Biochemist: A methionine sits midway along a helix of this target, with an arginine next to it and glutamates farther on. The protein is a carrier domain-containing protein from Actinomycetes, and the binder is an antibody Fv.

The target sequence is: MEDITVVVAELLEQLASARDVAPDAEPSQIIVSSLDQMRFLVGLEERLDVMLDIGDVLPFDLSGRDALVASVRELLAESGVLS

The starting binder is: VH: QVQLPESGPRLVKPSETLSLTCSVSGESIGNRNNLWTWIRQHPGKGLEWIGNIFGGRYTSYSPSLKTRLTISIDTSKNQFYLRLNSATAADTAVYYCAREGDEYSPDSPTPNDVYVWGQGTTVTVSS VL: DIVMTQSPLSLPVTPGEPASISCRSSQSLLKSNGFSDVDWYLQKPGQSPQLLIYLDSERASGVPDRFSGSGSGTYFTLKISRVEAEDVGVYYCMQTLTIPPTFGQGTKVEIK

Backbone model:
């Protein structure tokens, strides 16, 4: 499995380009809408070659890059990645 | 230019299945970056969100409709579909399909959530 | 479901004058990132709805700058600084924070 920190950083760069914001901006300025969060989710699935089991609420913590990475790791631990 | 004509029967009998097709042109629905959405407008009333499909597999349905509702996609035909089982008079409405997403281009760096709506199709459920 | 309540439901206007439409949500729409998931649509007579404002205050592409959105928490306002004849139709607010997304009842704007 690729380094999650690197995967998240690369996805943020792609989404930042789509938003026309700096690639080093805070995640909350890059992932603004529910659509952005869905794009981030599908991007994770593609990069990691997994299908993620999400509930009714997307679990991403956008308060900072470390927080986002931590919430992604938690999602991977709790979802179908373990099976 | 993206276009989203809706099609299907204009009259549906109570208890039968309401089925609509959205035929997308000017954009591939195999692009996993946009939401493909159904919305309806009841006679003399406002708008009601029905549901959507994202990434070819993530569906989200209005809780009031979800036991009767299926939204699906056929990327080879560039179409997505609404099926609403057990129709009643309350399902009489103008039905719209929509693409929710942005058009990003390096030559036009002001990306937005750009919503493109179909023209709408009237479905009457009448006994 | 989050209820969106618009006021007024009917708004007769004189061209050249300002207009204001409000929308109240039954719960806060403010996210931790400082944005509110509120959109505004215009449905002109005989047309499909068109997006005017998203994320409370962001104008959609091609929307004139006489349209502006603002709000906080549970109260949101669409303003038209100088109404033009082409601005007639029914205006809807919409929340997209929770499923199902929900619309206000609509405000019919017409020339008096």
């Amino acid at each position: 499995m690729e380094d999650i920190t690197v995967v998240v950083a690369e996805l943020l760069e792609q989404l930042a380009s789509a938003r026309d914001v700096a690639p080093d901006a805070e995640p909350s300025q890059i992932i603004v809408s529910s659509l952005d969060q869905m794009r981030f989710l599908v991007g994770l699935e593609e990069r990691l070659d997994v299908m993620l089991d999400i509930g009714d609420v997307l679990p991403f913590d956008l308060s900072g890059r470390d927080a986002l990475v931590a919430s992604v790791r938690e999602l991977l631990a709790e979802s179908g990645v373990l099976s | 230019q993206v276009q989203l004509p809706e099609s299907g029967p204009r009259l549906v009998k109570p208890s039968e299945t309401l089925s609509l097709t959205c035929s997308v042109s000017g954009e591939s629905i195999g692009n996993r970056n946009n939401l493909w959405t159904w919305i309806r407008q009841h006679p003399g009333k406002g708008l009601e969100w029905i549901g959507n499909i994202f990434g070819g597999r993530y569906t989200s349905y209005s809780p009031s409709l979800k036991t009767r509702l299926t939204i699906s996609i056929d990327t080879s035909k560039n179409q997505f579909y609404l099926r609403l089982n057990s129709a009643t008079a309350a399902d009489t409405a103008v039905y719209y399909c929509a693409r929710e997403g942005d058009e990003y281009s390096p030559d036009s760096p002001t990306p937005n959530d750009v919503y493109v709506w179909g023209q709408g199709t009237t479905v009457t459920v009448s006994s | 479901d989050i209820v969106m309540t618009q006021s007024p439901l009917s708004l007769p206007v004189t061209p050249g004058e300002p207009a204001s439409i409000s929308c109240r949500s039954s719960q806060s729409l403010l996210k931790s990132n400082g944005f509110s998931d509120v959109d505004w649509y215009l449905q002109k007579p005989g047309q499909s709805p068109q997006l005017l404002i998203y994320l409370d205050s962001e104008r959609a592409s091609g929307v004139p700058d006489r349209f502006s959105g603002s709000g906080s928490g549970t109260y949101f306002t669409l303003k038209i600084s100088r109404v033009e004849a082409e601005d007639v139709g029914v205006y809807y607010c919409m929340q997209t924070l929770t499923i199902p997304p929900t619309f206000g009842q609509g405000t019919k704007v017409e020339i008096k």

Calling the heavy chain HC and the light chain LC, each numbered sequentially, where does the Fv sit?

Structural biologist: All the structures and outcomes here come from a computational model, so they are plausible but unmeasured. CDR-H1 and CDR-H2 lie along the target helix carrying that methionine, M38, together with L35, R39, V42, E45 and E46. CDR-H3 also reaches target R39, while the LC meets target S28 and V32.

Biochemist: Suppose someone swaps in HC Y58H and S60L, both in CDR-H2. Is that an upgrade for binding?

Structural biologist: Yes, a predicted upgrade, and this becomes the working design. The pose shifts. Histidine keeps the tyrosine's hydrogen bond to target E45 and its contact with L41, though it covers less surface. Leucine reaches target M38 and D56, where serine had no steady partner. Added nonpolar contact may help, but neither mutation is seen alone.

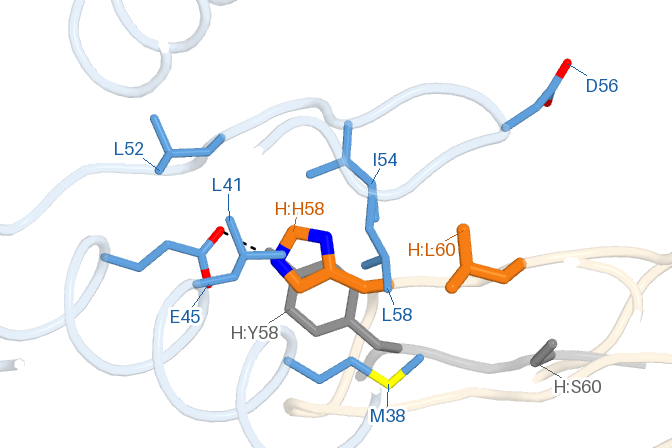
HC Y58H and S60L near target M38, L41, E45 and D56, with old side chains gray, new ones orange and target residues blue. In every panel, a dashed line is a polar contact in that particular model; the discussion ignores those that don't recur across predictions.

Biochemist: Would HC G55D with LC S32Q be a gain or a loss?

Structural biologist: A predicted gain, and both join the working design. In CDR-H2, aspartate rests against target V42, which glycine only grazed. In CDR-L1, glutamine brushes target S28, L62 and S63, where serine brushed S28 and Q29. The pose shifts again, so the benefit could come from either side chain or from the new seating.

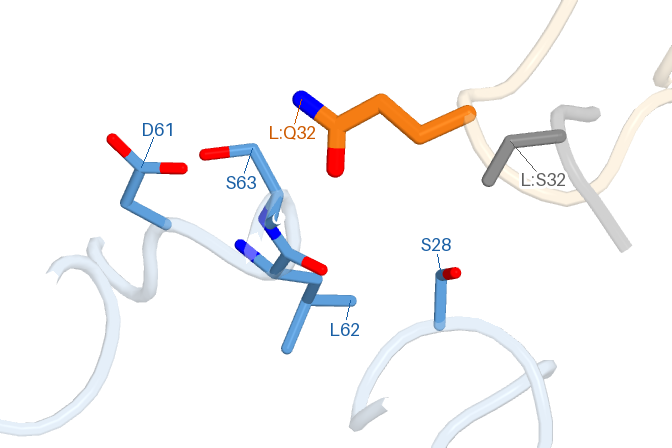
LC S32Q with target S28, D61, L62 and S63.

Biochemist: Is binding preserved, improved or reduced following HC N33D and LC D37L?

Structural biologist: Preserved, in the prediction, so neither is kept. In CDR-H1, the hydrogen bond from position 33 to target R39 becomes a salt bridge, perhaps with the extra attraction offset by the cost of stripping water from a charge. LC position 37 has no steady target contact either way.

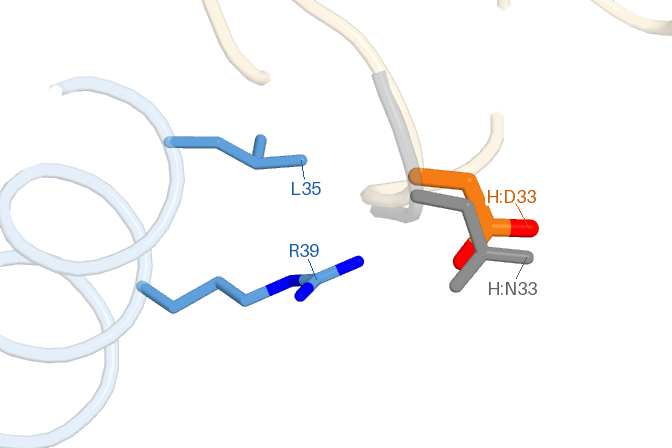
HC N33D with target L35 and R39.

Biochemist: Would you expect HC F54Y with LC D37L to destabilise the complex?

Structural biologist: No, predicted stability stays about the same, and so does the working design. The CDR-H2 phenylalanine lies across target L35, M38, R39 and V42. Tyrosine holds all but R39, and its hydroxyl finds no new partner. LC L37 again stays clear of the target.

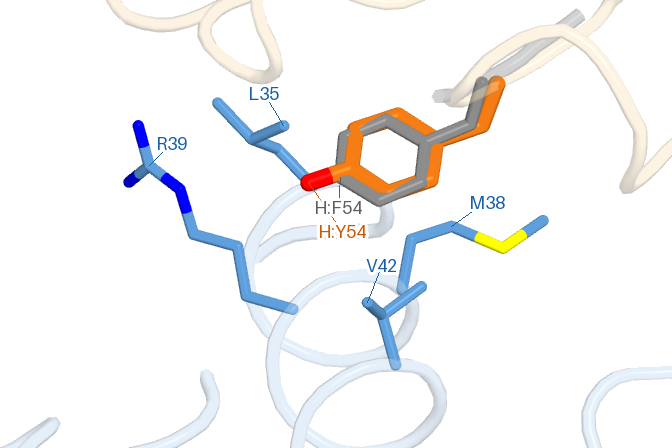
HC F54Y with target L35, M38, R39 and V42.

Biochemist: Suppose we put in HC D55Y and L60P. An upgrade?

Structural biologist: No, a predicted downgrade. Tyrosine keeps the contact with target V42 and adds a hydrogen bond to E46. Proline, though, only skims target I54, whereas leucine lay against M38, D56 and L58. That lost packing is a plausible cause, although the tyrosine may share the blame.

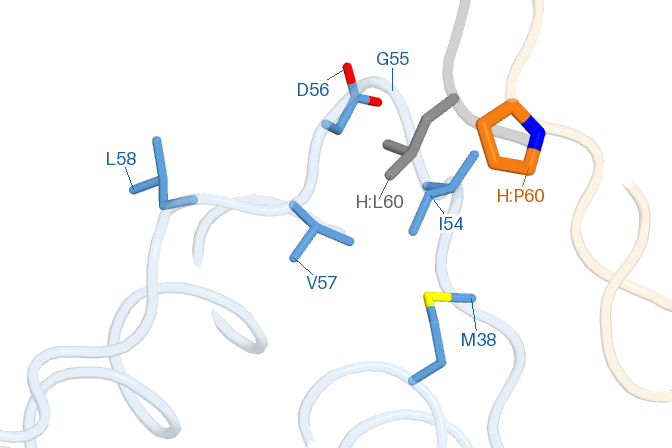
HC L60P with target M38 and the loop from I54 to L58.

Biochemist: Are HC L35I and D113Y a gain or a loss?

Structural biologist: A large predicted loss. In CDR-H1, isoleucine still touches target L35 but lets go of M38. In CDR-H3, D113 sits against target S33 and S34, hydrogen bonding to both the backbone and side chain of S34, and tyrosine keeps none of this. A carboxylate suits these polar groups at the start of a helix, so its removal probably matters.

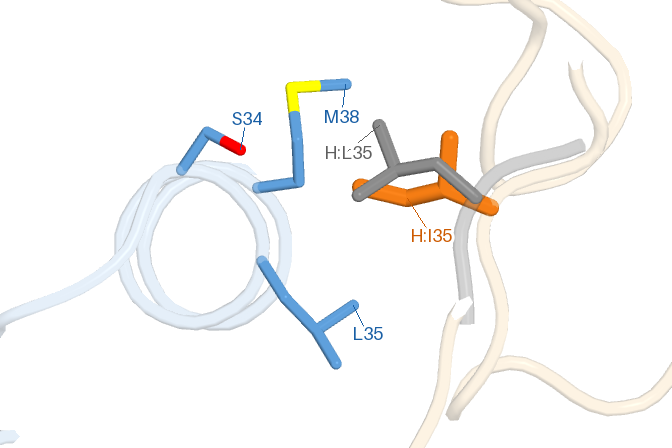
HC L35I with target S34, L35 and M38.

Biochemist: Does HC D55R alone preserve, improve or reduce binding?

Structural biologist: Predicted binding is sharply reduced. Arginine trades the contact with target V42 for a salt bridge to E46, which sounds attractive. But HC R32 already pairs with E46, so a second positive charge may compete with it. HC R32 also slips off target V42, and HC D113 fits less closely against target S34.

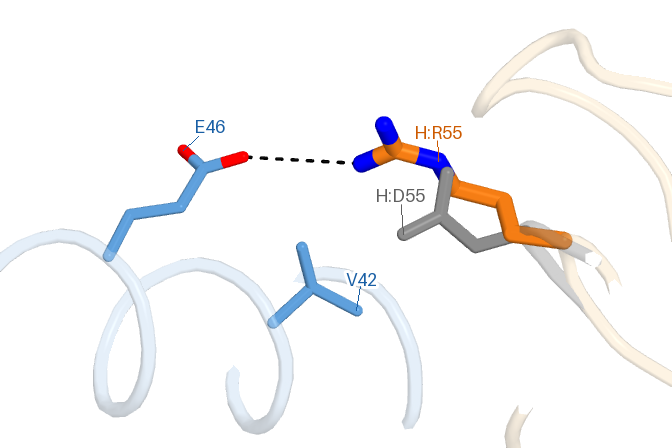
HC D55R with target V42 and E46.

Biochemist: Would you expect HC D113E to destabilise the complex?

Structural biologist: Yes, it is likely destabilised. Glutamate makes the same contacts with target S33 and S34, hydrogen bonds included, so these don't explain the result. The longer side chain may simply hold them less comfortably.

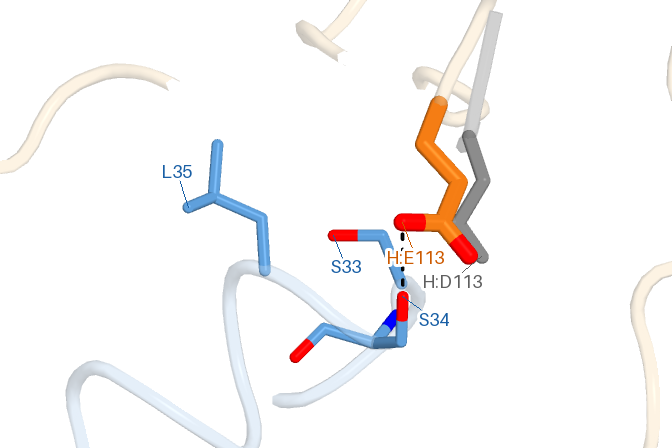
HC D113E with target S33, S34 and L35.

Biochemist: Suppose HC R32L and D102T go in together. Is that an upgrade?

Structural biologist: No, a steep downgrade by prediction. In CDR-H1, leucine loses the arginine's salt bridge to target E46, its contact with V42 and a backbone hydrogen bond to R39. In CDR-H3, threonine cannot keep the aspartate's salt bridge to target R19. Charge pairing thus goes on both sides of the site, and HC L35 and L60 also leave target M38.

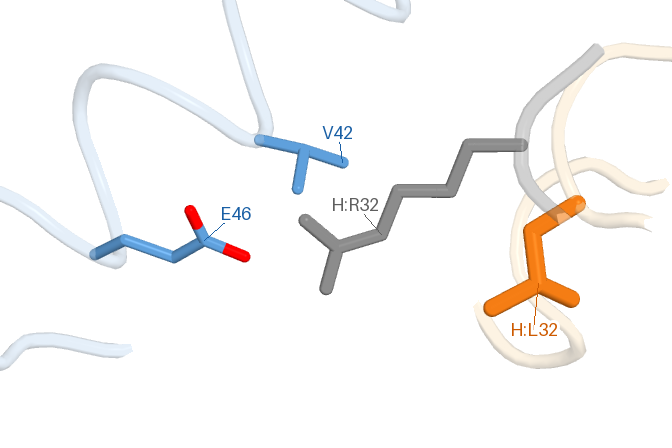
HC R32L with target V42 and E46.

Biochemist: Is HC N33D on its own a gain or a loss?

Structural biologist: Neither, as modelled, so asparagine stays. The hydrogen bond to target R39 again turns into a salt bridge, while HC R32 and D55 lose touch with target V42. The added charge brings no apparent net benefit.

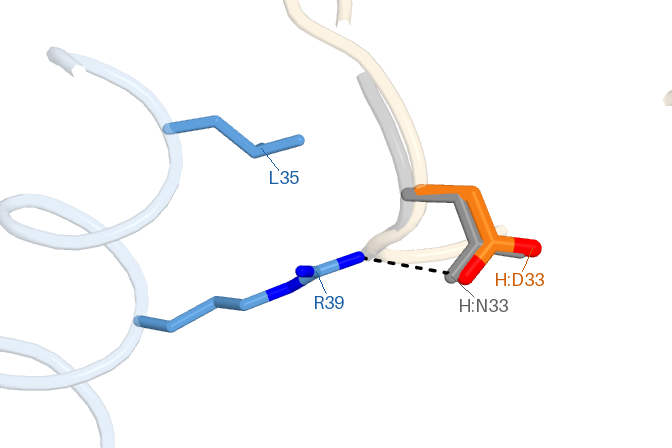
HC N33D with target L35 and R39.

Biochemist: And is binding preserved, improved or reduced with HC P111L and D113G in CDR-H3?

Structural biologist: Greatly reduced, the model predicts. Proline rested on target R19, while leucine merely grazes target L35. Glycine gives up all of the aspartate's hold on target S33 and S34. HC N112 picks up a hydrogen bond to target S33, seemingly a poor substitute. Removing a proline and adding a glycine may also loosen the loop.

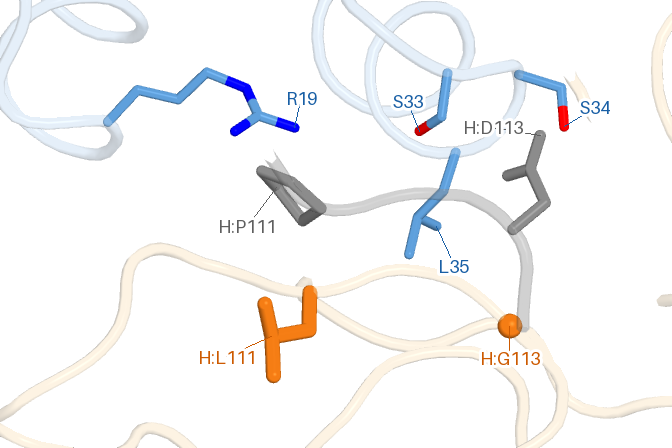
HC P111L and D113G with target R19, S33, S34 and L35.

Biochemist: Would you expect HC N34R with D102S to destabilise the complex?

Structural biologist: Yes, it is probably destabilised. Position 34 in CDR-H1 hardly meets target L35 with either side chain, while serine at 102 loses the salt bridge to target R19. Both mutants that break this bridge by replacing HC D102 fare worse, which suggests the acid is useful, though each carries a second mutation.

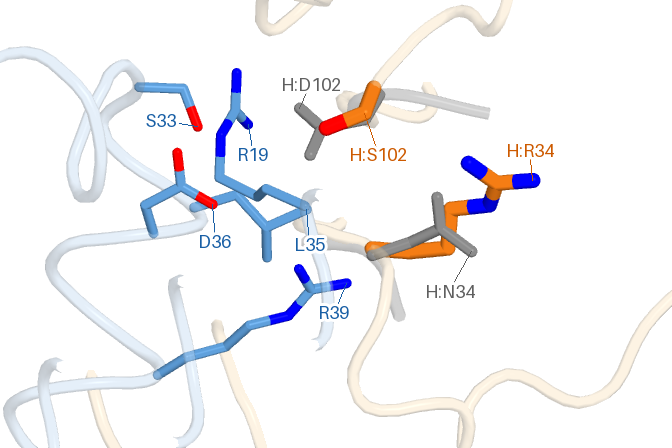
HC D102S and N34R with target R19, S33, L35, D36 and R39.

Biochemist: Suppose someone swaps in HC L35G and H58R. An upgrade?

Structural biologist: No, a severe predicted downgrade, and the model cannot place the Fv reliably. In the working design both residues touch target M38, with the leucine also on target L35 and the histidine on L41 and E45. Glycine removes a nonpolar side chain and arginine may fit poorly, but there are no trustworthy new contacts to judge by.

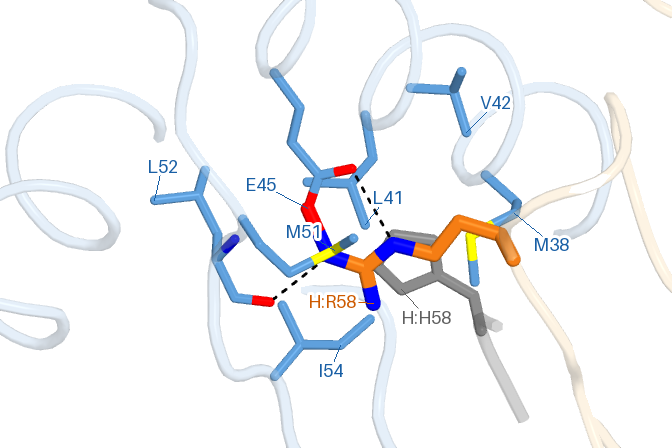
HC H58R with target M38, L41, V42, E45, M51, L52 and I54.

Biochemist: Would HC N34A be a gain or a loss?

Structural biologist: A predicted gain, and it enters the working design. Alanine, like asparagine, has only a glancing contact with target L35. Next door, however, HC L35 gains a contact with target S34. The effect looks indirect, as if a smaller side chain lets CDR-H1 settle more closely.

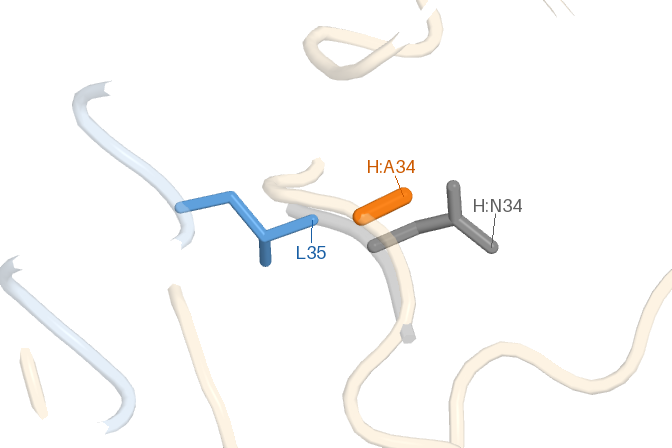
HC N34A with target L35.

Biochemist: Following LC K31R and P101Y, is binding preserved, improved or reduced?

Structural biologist: Reduced, in the model. In CDR-L1, arginine hydrogen bonds to the backbone of target V32, which lysine only brushed. In CDR-L3, tyrosine hydrogen bonds to target S34, where proline had no steady contact. HC P111 comes off target R19, but the contacts don't clearly explain the decline. The LC proline may be supporting its loop's shape.

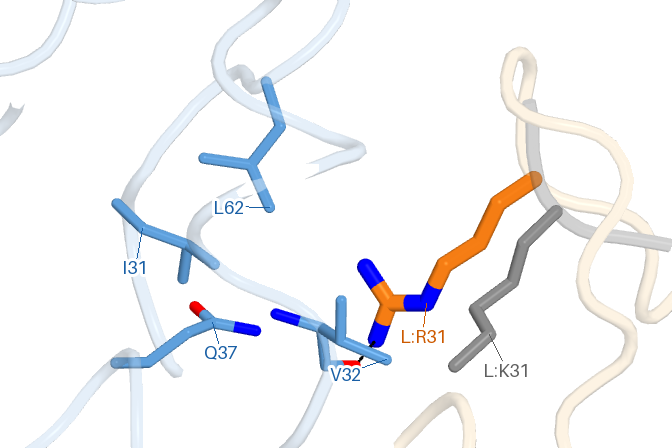
LC K31R with target I31, V32, Q37 and L62.

Biochemist: Would you expect HC N33D together with F54Y to destabilise the complex?

Structural biologist: Yes, it is likely to be strongly destabilised. Tyrosine keeps the phenylalanine's contacts, but aspartate now makes neither a hydrogen bond nor a salt bridge to target R39, and HC L35 loses target S34. Each mutation appeared in a neutral mutant earlier, so the trouble may lie in combining them, or in having alanine at HC position 34.

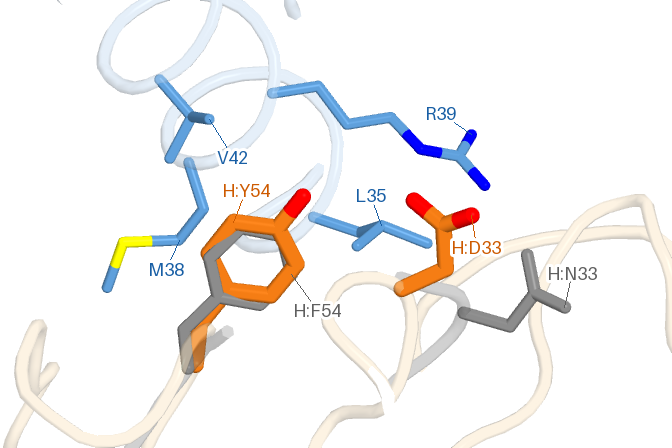
HC F54Y and N33D with target L35, M38, R39 and V42.

Biochemist: Suppose we use HC F54R and LC N33V. Is that an upgrade?

Structural biologist: No, a major predicted downgrade, with no dependable binding mode. The CDR-L1 asparagine only skirts target S28 and V32, so I suspect the arginine more. It replaces a ring with a positive charge over target L35, M38 and V42, right beside R39.

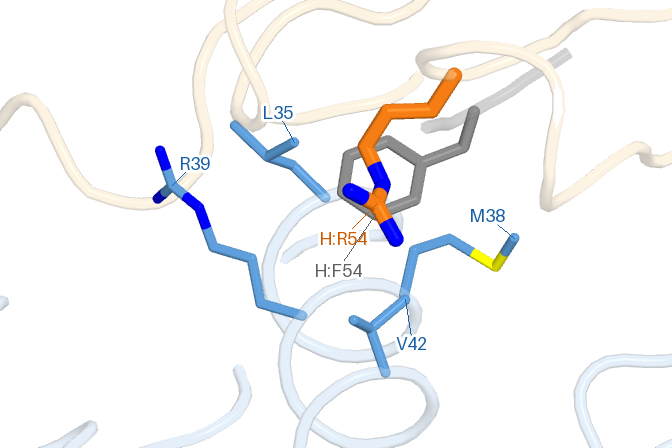
HC F54R, laid onto the earlier design's pose, with target L35, M38, R39 and V42.

Biochemist: Are HC H58N and LC I99Y a gain or a loss?

Structural biologist: A predicted loss, and the Fv docks differently. Asparagine leaves target L41 and E45, keeps M38 and hydrogen bonds to S34 and Q37. In CDR-L3, isoleucine just grazed target D56, whereas tyrosine lies against S28, V32 and L62, with a backbone hydrogen bond to S28. These contacts belong to another arrangement, apparently a less favorable one.

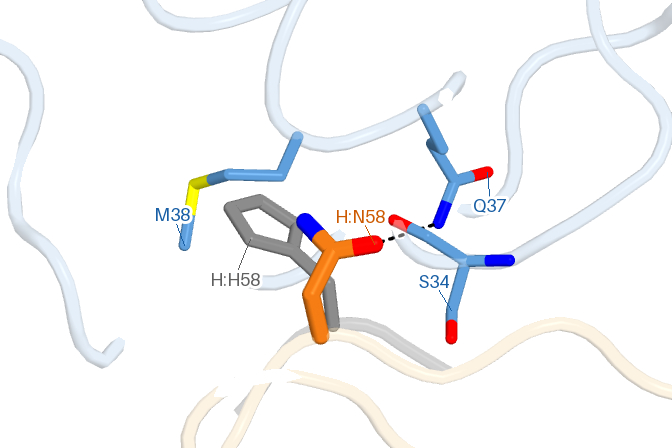
HC H58N with target S34, Q37 and M38, the old binder laid onto the new pose.

Biochemist: Which design comes out best overall?

Structural biologist: The one with HC N34A, G55D, Y58H and S60L plus LC S32Q. It is predicted to bind far better than the start, with moderate confidence in the modelled interface.

Its sequence is: VH: QVQLPESGPRLVKPSETLSLTCSVSGESIGNRNALWTWIRQHPGKGLEWIGNIFDGRHTLYSPSLKTRLTISIDTSKNQFYLRLNSATAADTAVYYCAREGDEYSPDSPTPNDVYVWGQGTTVTVSS VL: DIVMTQSPLSLPVTPGEPASISCRSSQSLLKQNGFSDVDWYLQKPGQSPQLLIYLDSERASGVPDRFSGSGSGTYFTLKISRVEAEDVGVYYCMQTLTIPPTFGQGTKVEIK

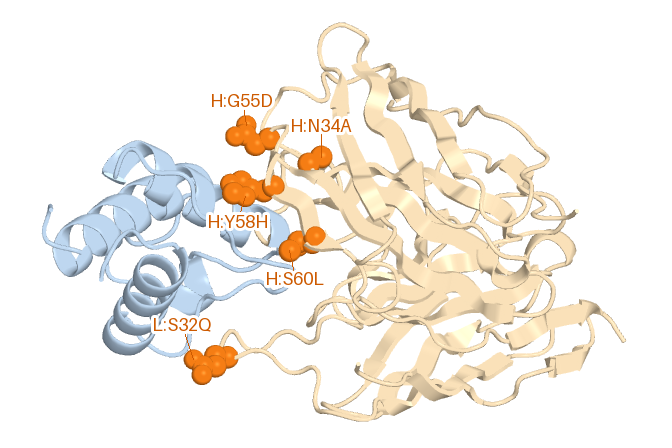
The whole final complex, with the target pale blue, the binder pale orange and side chains that differ from the start as orange spheres.

Biochemist: So what does this target want from a binder?

Structural biologist: The predictions favor an HC-led interface with a nonpolar centre. That means an aromatic ring at HC 54 over target L35, M38 and V42, leucine at HC 35 beside it, and leucine at HC 60 against the target loop at D56 and L58. HC H58 suits the boundary, touching target M38 and L41 while hydrogen bonding to E45.

Around that centre they favor matched polar partners: HC R32 for target E46, HC R57 for target E45, HC N33 for target R39, HC D102 for target R19, and the short carboxylate of HC D113 for target S34. Alanine is preferred at HC 34. HC D55 on target V42 and LC Q32 on target S63 are kept, though their separate worth is unknown.

The predictions argue against arginine at HC 55, lengthening or removing the acid at HC 113, and combining HC N33D with F54Y. Less certainly, they discourage putting positive charge into the nonpolar centre or trimming its leucines. An extra salt bridge or hydrogen bond is not enough by itself to improve predicted binding.